A tryptophan on a strand of the target lies at the heart of this site, with hydrophobic side chains on one hand and an asparagine and several arginines on the other. The target is the C-terminal region of a Pseudomonas serralysin (peptidase M10), and the design is an 82-residue minibinder. All structures and binding outcomes here come from computation, and none has been measured.

Target sequence: MSLFTLNPVSPRQDVPDPLVNFNGTTGNDYIVGNAQDNRIVGGGGHDLLLGGTGNDTLRAGNKASSLYGGAGDDLLIGGRGSDHLNGGDGEDRLNGRAGDDILVGGPGLDWLVGGPGRDTFLYRDISDSIPESADWIVDFVSGKDKIDLSALTHGSGLTYVEKFTGQSREAVLGYDLTVDFDGDGVADFRVMTVGQAVQTDIVA

Starting binder: DKKILKKVKKEVKKVFKKLDKELDKKKGAPKKEYREYGNRQLKNAIEEINKLMKKYKGQSDRAFDHLIDAATNLGVVHMEVQ

Backbone model:
């Protein structure tokens, strides 16, 4: 799903300096924050909200929306729709709320709340959740939610082991998920889950 | 609905008060020890919130939303512990 799939006809609106707060309409809105710590509320409709730089707060409405935090420590709150939330760089808090949401923490230590629904925690780069600053998925529901690592494995899967043997794509699944992608016997990827995940919850 | 929300708000407040108290016990500890202890206490707090979410699922949309917000707000404490 591309960044602009949900908002093909809405004109871009920039939050004007020196304002920090911006409220959209009941229709589909495309809103881009300025360099300050913005608070952007999409309102109704299918919205596209980009925070830009700064520590932003983005809140979607009731329909499927796309929220991009950008740089900084951002708070992204979905609504009832099936939303796409991307924290970007920094230490982000993502809350999908209701709906079947896609959550991308991005680089940095992120705090991910899927909410009700079948949610996907998507990882596009190994560095997005390294052992030293691993993401927390705090309400994981086995059998409903997914951790999607298929971009990292290129669809080749994981070999589940109790202890790394030095082969690439070995995974240890316990209270957290650790993976050795480069095969040096040391985890280079880690995700903490509260709510025990099982192997069938991992897309790889 | 209003009674369920009030009860849930009280339970959430207890979770945060307990977490704050536990973190205060290790104030002044070496940073690594404080972080490890704090992460364990955060996990306990999350598990309590998750139990409440399971208990009140379907009983009040507002109460359930409050619990989801509480889970999100524990992220603020996590950032402070790091």
């Amino acid at each position: 799903m591309s960044l602009f799939t949900l908002n093909p006809v809405s004109p871009r609106q920039d939050v004007p300096d020196p304002l920090v707060n911006f409220n959209g309409t009941t229709g589909n809105d495309y809103i881009v924050g300025n360099a300050q710590d913005n608070r952007i509320v999409g309102g109704g409709g299918h919205d596209l909200l980009l925070g830009g730089t700064g520590n932003d707060t983005l809140r979607a409405g009731n329909k499927a929306s796309s929220l991009y935090g950008g740089a900084g420590d951002d708070l992204l709150i979905g609504g009832r729709g099936s939303d796409h939330l991307n924290g970007g760089d920094g230490e982000d808090r993502l809350n999908g709320r209701a709906g079947d949401d896609i959550l991308v923490g991005g680089p940095g230590l992120d705090w991910l709340v899927g909410g009700p629904g079948r949610d996907t925690f998507l990882y596009r780069d190994i560095s997005d959740s390294i052992p030293e600053s691993a993401d927390w998925i705090v309400d994981f529901v086995s059998g409903k939610d997914k951790i999607d690592l298929s971009a990292l494995t290129h669809g080749s899967g994981l070999t589940y082991v109790e202890k790394f043997t030095g082969q690439s794509r070995e995974a240890v699944l316990g209270y957290d998920l650790t993976v050795d992608f480069d095969g040096d016997g040391v985890a280079d990827f880690r995700v903490m889950t509260v709510g025990q995940a099982v192997q069938t919850d991992i897309v790889a | 609905d209003k009674k369920i929300l009030k009860k849930v708000k009280k339970e959430v407040k207890k979770v945060f008060k307990k977490l704050d108290k536990e973190l205060d016990k290790k104030k002044g500890a070496p940073k690594k020890e404080y972080r490890e202890y704090g992460n364990r206490q955060l996990k306990n707090a999350i598990e309590e919130i998750n139990k409440l979410m399971k208990k009140y699922k379907g009983q009040s949309d507002r109460a359930f939303d409050h619990l989801i917000d509480a889970a999100t707000n524990l992220g603020v404490v996590h950032m402070e512990v790091q």

The binder meets the target with two helices. Helix 2 lies against the target's Trp136, Val138 and Val194. Helix 3 crosses the central tryptophan, Trp111, and reaches the target's Arg93, Asn95 and Arg97. Each trial mutates the best design so far, called the parent, and is compared with it.

Trial 1, I68T, is expected to help greatly. On helix 3, Ile68 only grazes the target around Asn95 and Val113, whereas Thr68 hydrogen-bonds to Asn95 through both backbone and side chain. Binder residues Asn50, Asp61 and Asp65 also gain packing on the target's Asp139, Arg80 and Arg97, respectively. A small hydroxyl-bearing residue probably suits the asparagine's amide and lets the helix settle. This variant becomes the parent.

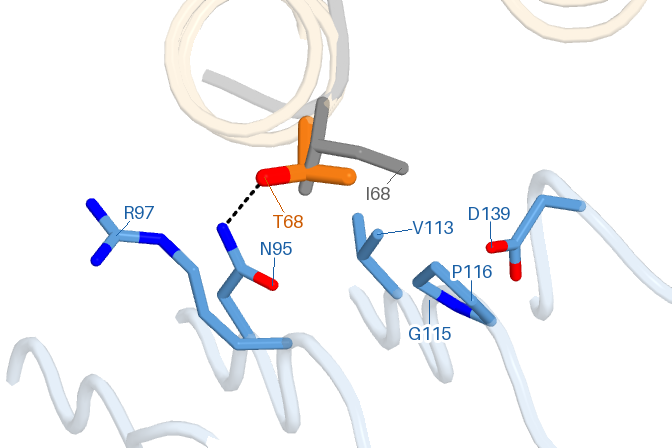
I68T, with the old side chain gray, the new one orange, and target residues including Asn95, Arg97 and Val113 blue. Only one of the repeated predictions is pictured each time, with dashes for its possible hydrogen bonds; a bond that most other predictions lack is treated as absent in the text.

Trial 2, D65G, ranks far worse. In the parent, Asp65 on helix 3 forms salt bridges with the target's Arg80 and Arg97. The variant cannot be placed reliably on the target, so its contacts are unknown. Glycine removes the charge and tends to loosen helices, and either effect could contribute.

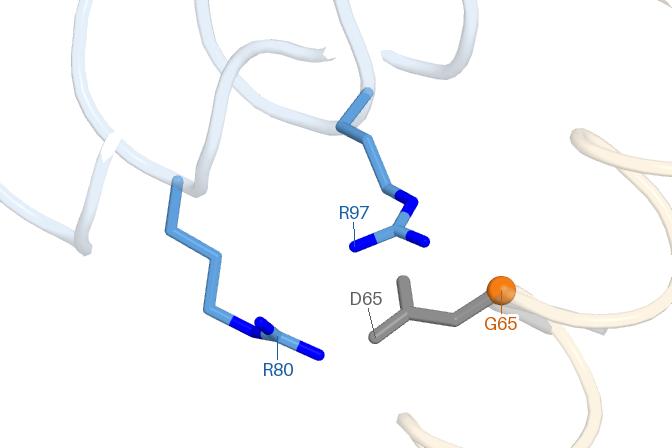
D65G laid onto the parent's pose, beside target Arg80 and Arg97.

Trial 3, K43F, is predicted to be harmless, though no better. Lys43 on helix 2 scarcely reaches the target's Tyr175 and Val194. Phenylalanine rests against both, and the binder's Thr68 gains contact with target Val113. The added packing brings no evident benefit, and the parent stays.

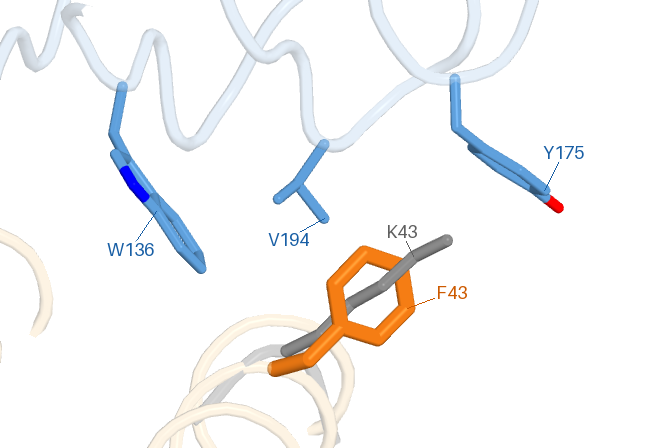
K43F with target Trp136, Tyr175 and Val194.

In trial 4, N39E+L42I, the modelled interface improves. Both positions are on helix 2. Glu39 leans on the target's Trp136, which Asn39 only brushes in the parent, and Ile42 reaches target Trp111, whereas Leu42 has no lasting contact. The binder's Thr68 also picks up target Val113. Fuller coverage of the tryptophans is a plausible cause, though neither mutation is tested alone. Both are carried forward.

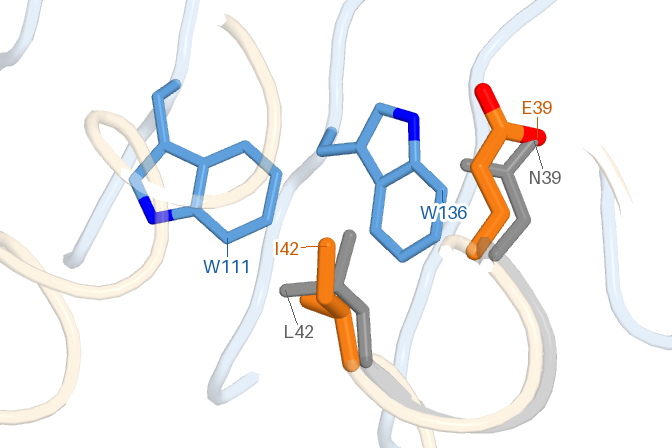
N39E+L42I with target Trp111 and Trp136.

Trial 5, I46A+M79K, is predicted to be helpful. Ile46 on helix 2 touches the target's Trp111, Trp136, Val138 and Val194, while alanine keeps only Val194. On helix 3, Met79 rests against target Glu91, and its lysine replacement forms a salt bridge with target Asp73. The new charge pair may outweigh the lost packing, or a smaller residue at 46 may ease the fit. The pair joins the parent, with the credit unresolved.

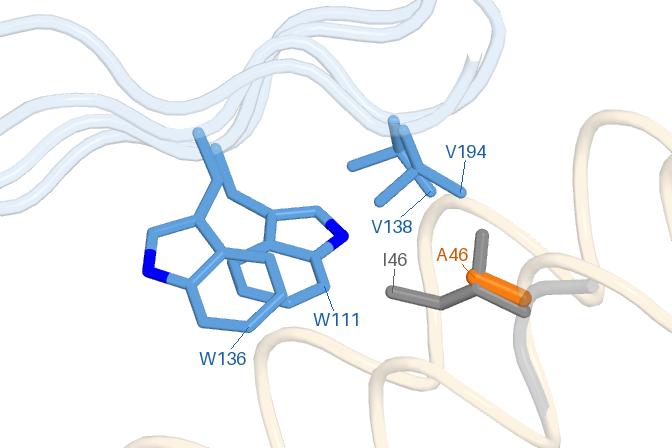
I46A with target Trp111, Trp136, Val138 and Val194.

Trial 6, M53Y+H78T, is expected to hurt badly. His78 on helix 3 nestles among the target's Leu109, Trp111 and Trp136. Threonine keeps the tryptophans but loses Leu109. Position 53 on helix 2 only skims the target as either methionine or tyrosine. Losing the flat histidine ring seems the likelier cause, although the bulky tyrosine may share the blame.

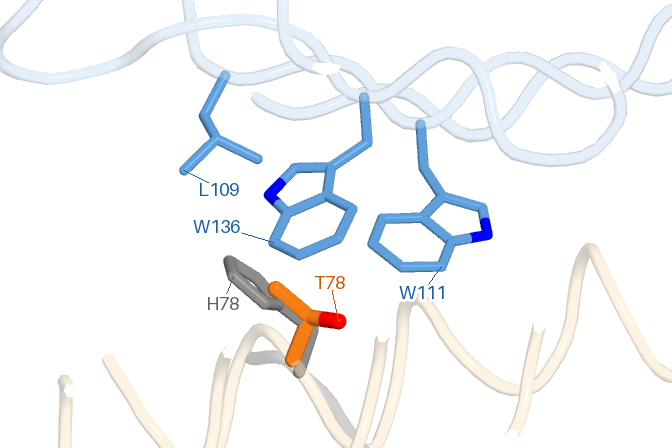
H78T with target Leu109, Trp111 and Trp136.

With L74I+H78D in trial 7, the modelled interface deteriorates sharply. Position 74 on helix 3 touches target Trp111 as either leucine or isoleucine. Asp78 also retains Trp111, but gives up the histidine's contacts with Leu109 and Trp136. A short, charged side chain is probably a poor match here, because these nonpolar neighbours offer little to replace the water around a carboxylate.

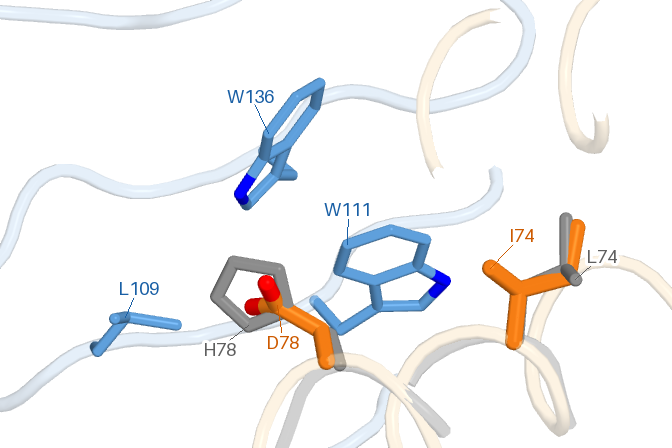
L74I+H78D with target Leu109, Trp111 and Trp136.

Trial 8, A46R+V76E, ranks far worse than the parent. Ala46 and, on helix 3, Val76 originally touch the target's Val194 and Arg93, respectively. The variant adopts a different pose. Arg46 lies against target Trp136 and Tyr175, hydrogen-bonds to the backbones of Tyr175 and Thr193, and pairs with Asp176, while Glu76 meets target Trp111. The long arginine may not fit the original arrangement. Attractive new contacts can mislead when the whole binder has moved.

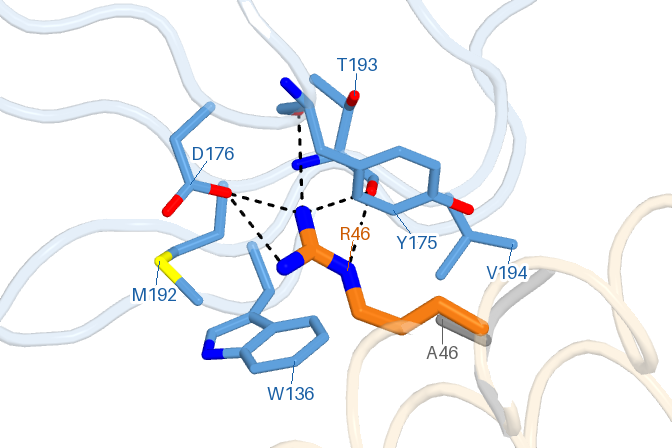
A46R, with the old binder laid onto the new pose, near target Trp136, Tyr175, Asp176 and Thr193.

Trial 9, K43V, leaves the ranking about level. In the current parent, Lys43 lies against the target's Trp136, and valine keeps that contact while adding Val194. As with phenylalanine, extra hydrophobic contact at this position seems to count for little. Lysine stays.

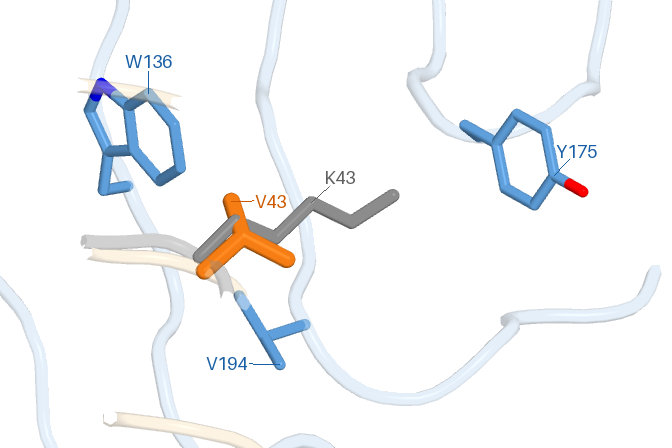
K43V with target Trp136, Tyr175 and Val194.

Trial 10, K57A+L74A, is predicted to be harmful. Lys57, in a binder loop, sits near the like-charged target Lys144, and alanine removes that pairing without making a steady contact. Ala74 still touches target Trp111, but offers less surface than leucine, and the binder's Thr72 loses its packing on target Arg93. Thinner coverage of the tryptophan may cost more than any relief of repulsion returns.

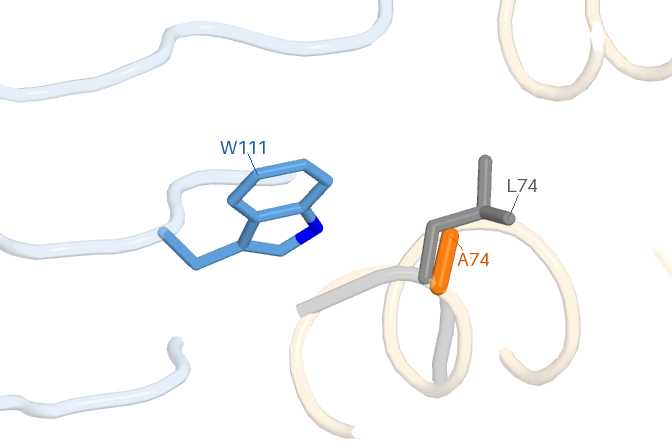
L74A with target Trp111.

Trial 11, M53H+D69W, is expected to hurt severely. Asp69 on helix 3 hydrogen-bonds to the target's Asn95 and forms a salt bridge with Arg97. Tryptophan trades both for contact with target Ile77, while His53 has no stable partner. Nearby, the binder's Asp61 and Asp65 lose packing on the arginines, and Thr68 loses its backbone bond to Asn95. This pattern suggests that the polar contacts along helix 3 support one another.

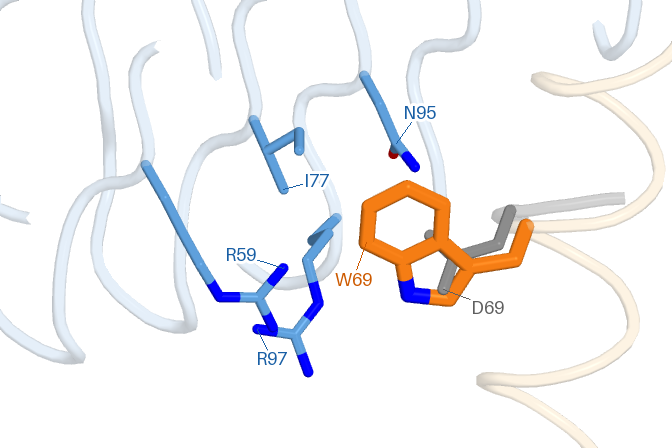
D69W with target Arg59, Ile77, Asn95 and Arg97.

Trial 12, K43R+T68D, ranks worse. Arg43 keeps target Trp136 and adds packing on Val194, a salt bridge to Asp176 and a bond to the Thr193 backbone. Asp68 bonds to target Asn95 and pairs with Arg97, but lacks threonine's backbone bond and Val113 contact, and sits near the target's negative Asp139. The binder's Asp61, Asp69 and Thr72 also lose contacts. Since other changes at 43 are neutral, the charge at 68 is the stronger suspect.

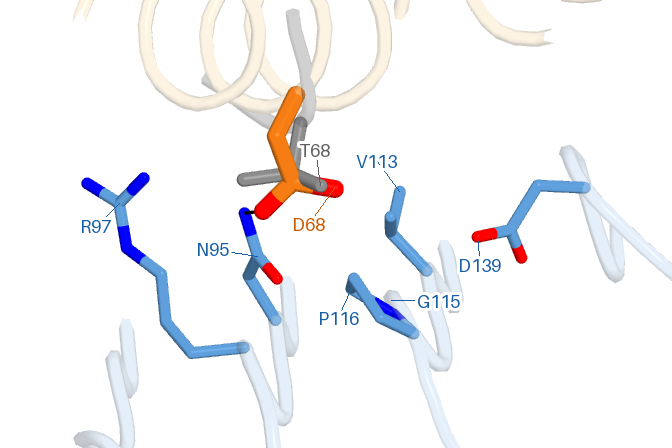
T68D among target residues including Asn95, Arg97, Val113 and Asp139.

Trial 13, I42V, is predicted to be harmless. Valine touches target Trp111 as isoleucine does, so the shorter branched side chain appears sufficient. The binder's Glu39 slips off target Trp136 at no clear cost, hinting that this contact is dispensable. With nothing gained, Ile42 remains.

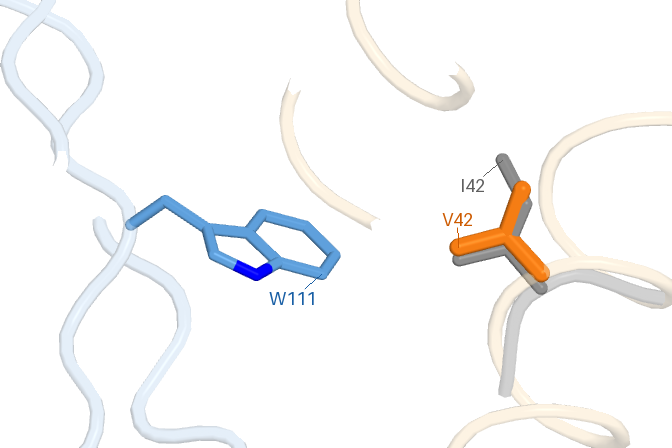
I42V with target Trp111.

In trial 14, A71I+H78Y, the modelled interface deteriorates greatly. On helix 3, Ile71 keeps alanine's backbone bond to target Trp111 and its contact with Val113, and adds Val138. Tyr78 keeps all of histidine's packing partners and hydrogen-bonds to target Trp136. The only loss is the binder's Glu39 contact with Trp136, so the contacts do not explain the result. Crowding by one or both larger side chains is possible.

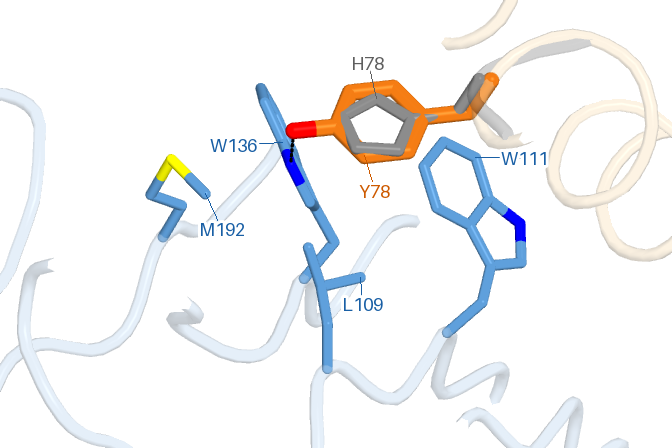
H78Y with target Leu109, Trp111, Trp136 and Met192.

Trial 15, L74I+G75F, is expected to hurt. Ile74 maintains contact with target Trp111. Gly75 on helix 3 hardly meets the target's Arg93 and Trp111, whereas phenylalanine presses on both. Around it, the binder's Thr72 and Val76 lose packing on Asn95 and Arg93, Lys79 switches from target Asp73 to Glu91, and Ile42 gains target Trp136. The ring may act as a wedge where glycine lets the helix lie close.

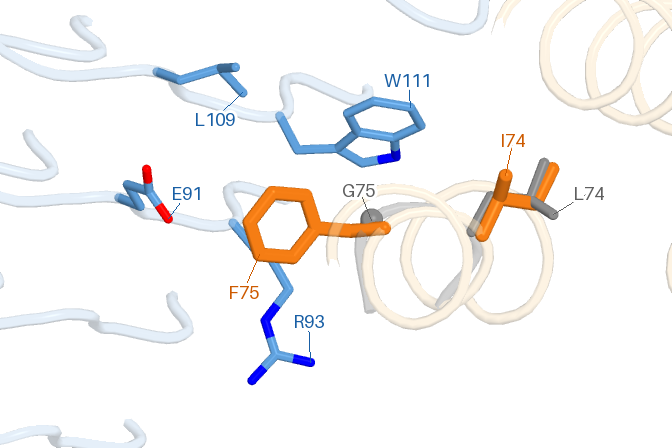
L74I+G75F with target Glu91, Arg93, Leu109 and Trp111.

Trial 16, D61G+D69K, is predicted to be very harmful. On helix 3, Gly61 loses aspartate's contact with target Arg80. Lys69 gives up the bonds to target Asn95 and Arg97 and merely brushes Asn95, while the binder's Asp65 loses packing on Arg97. Removing acids and adding a positive charge probably spoils the match to this arginine-rich patch.

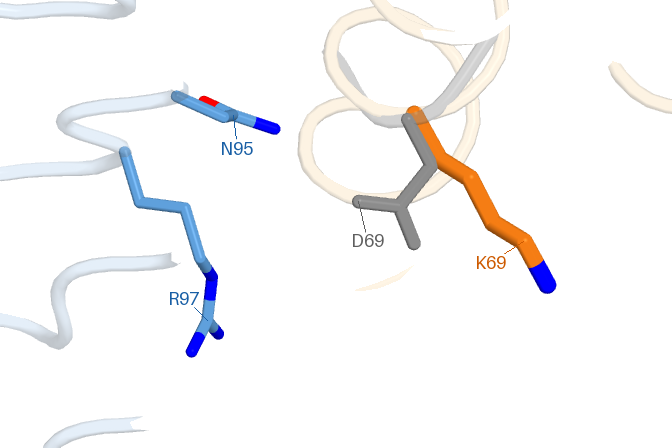
D69K with target Asn95 and Arg97.

Trial 17, N50I+K57F, ranks worse than the parent. Asn50 on helix 2 hydrogen-bonds to the backbone of target Val138. Isoleucine keeps the contact with target Asp139 and adds Val194, but its side chain cannot make that bond. Phe57 removes the like charge near target Lys144 and only grazes Pro116. The lost hydrogen bond is a reasonable explanation, though the mutations are not separated.

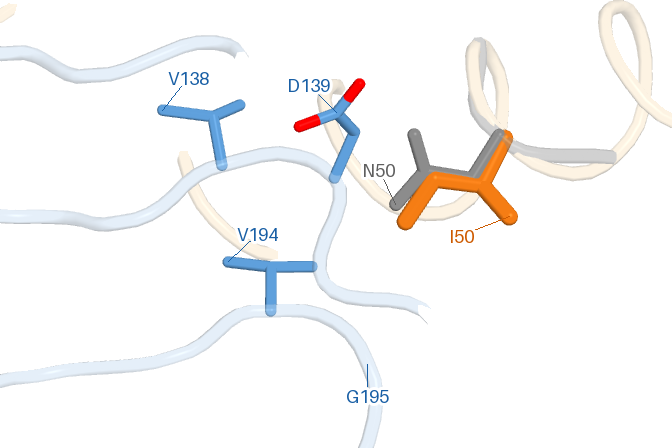
N50I with target Val138, Asp139, Val194 and Gly195.

The best design overall is the one from trial 5, carrying N39E+L42I+I46A+I68T+M79K. It ranks far better than the start, and its interface is predicted with confidence.

Final binder: DKKILKKVKKEVKKVFKKLDKELDKKKGAPKKEYREYGERQIKNAAEEINKLMKKYKGQSDRAFDHLTDAATNLGVVHKEVQ

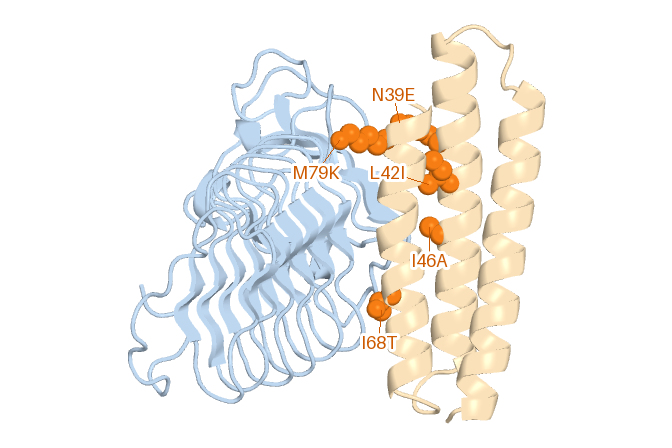
The final complex, with the target pale blue, the binder pale orange and side chains that differ from the start as orange spheres.

The predictions favor a binder whose helix 3 meets the target's Arg80, Asn95 and Arg97 with acidic and small polar side chains. Single mutations give the firmest evidence, for threonine at 68 and aspartate at 65. Paired mutations support aspartate at 69 and, less clearly, at 61. Over the target's Leu109, Trp111 and Trp136, the favored binder residues are moderate in size: histidine at 78, leucine at 74, and isoleucine or valine at 42. The best design also keeps small residues at 46, 71 and 75, an asparagine at 50 to bond with the target backbone, and a lysine at 79 to pair with target Asp73, though these preferences all rest on combined mutations.

Binder position 43 accepts lysine, phenylalanine or valine about equally. The predictions argue against stripping acids from the face opposite the arginines, placing a charge at 68, replacing His78, or adding bulk where the helices lie close to the target, even when that bulk makes new contacts.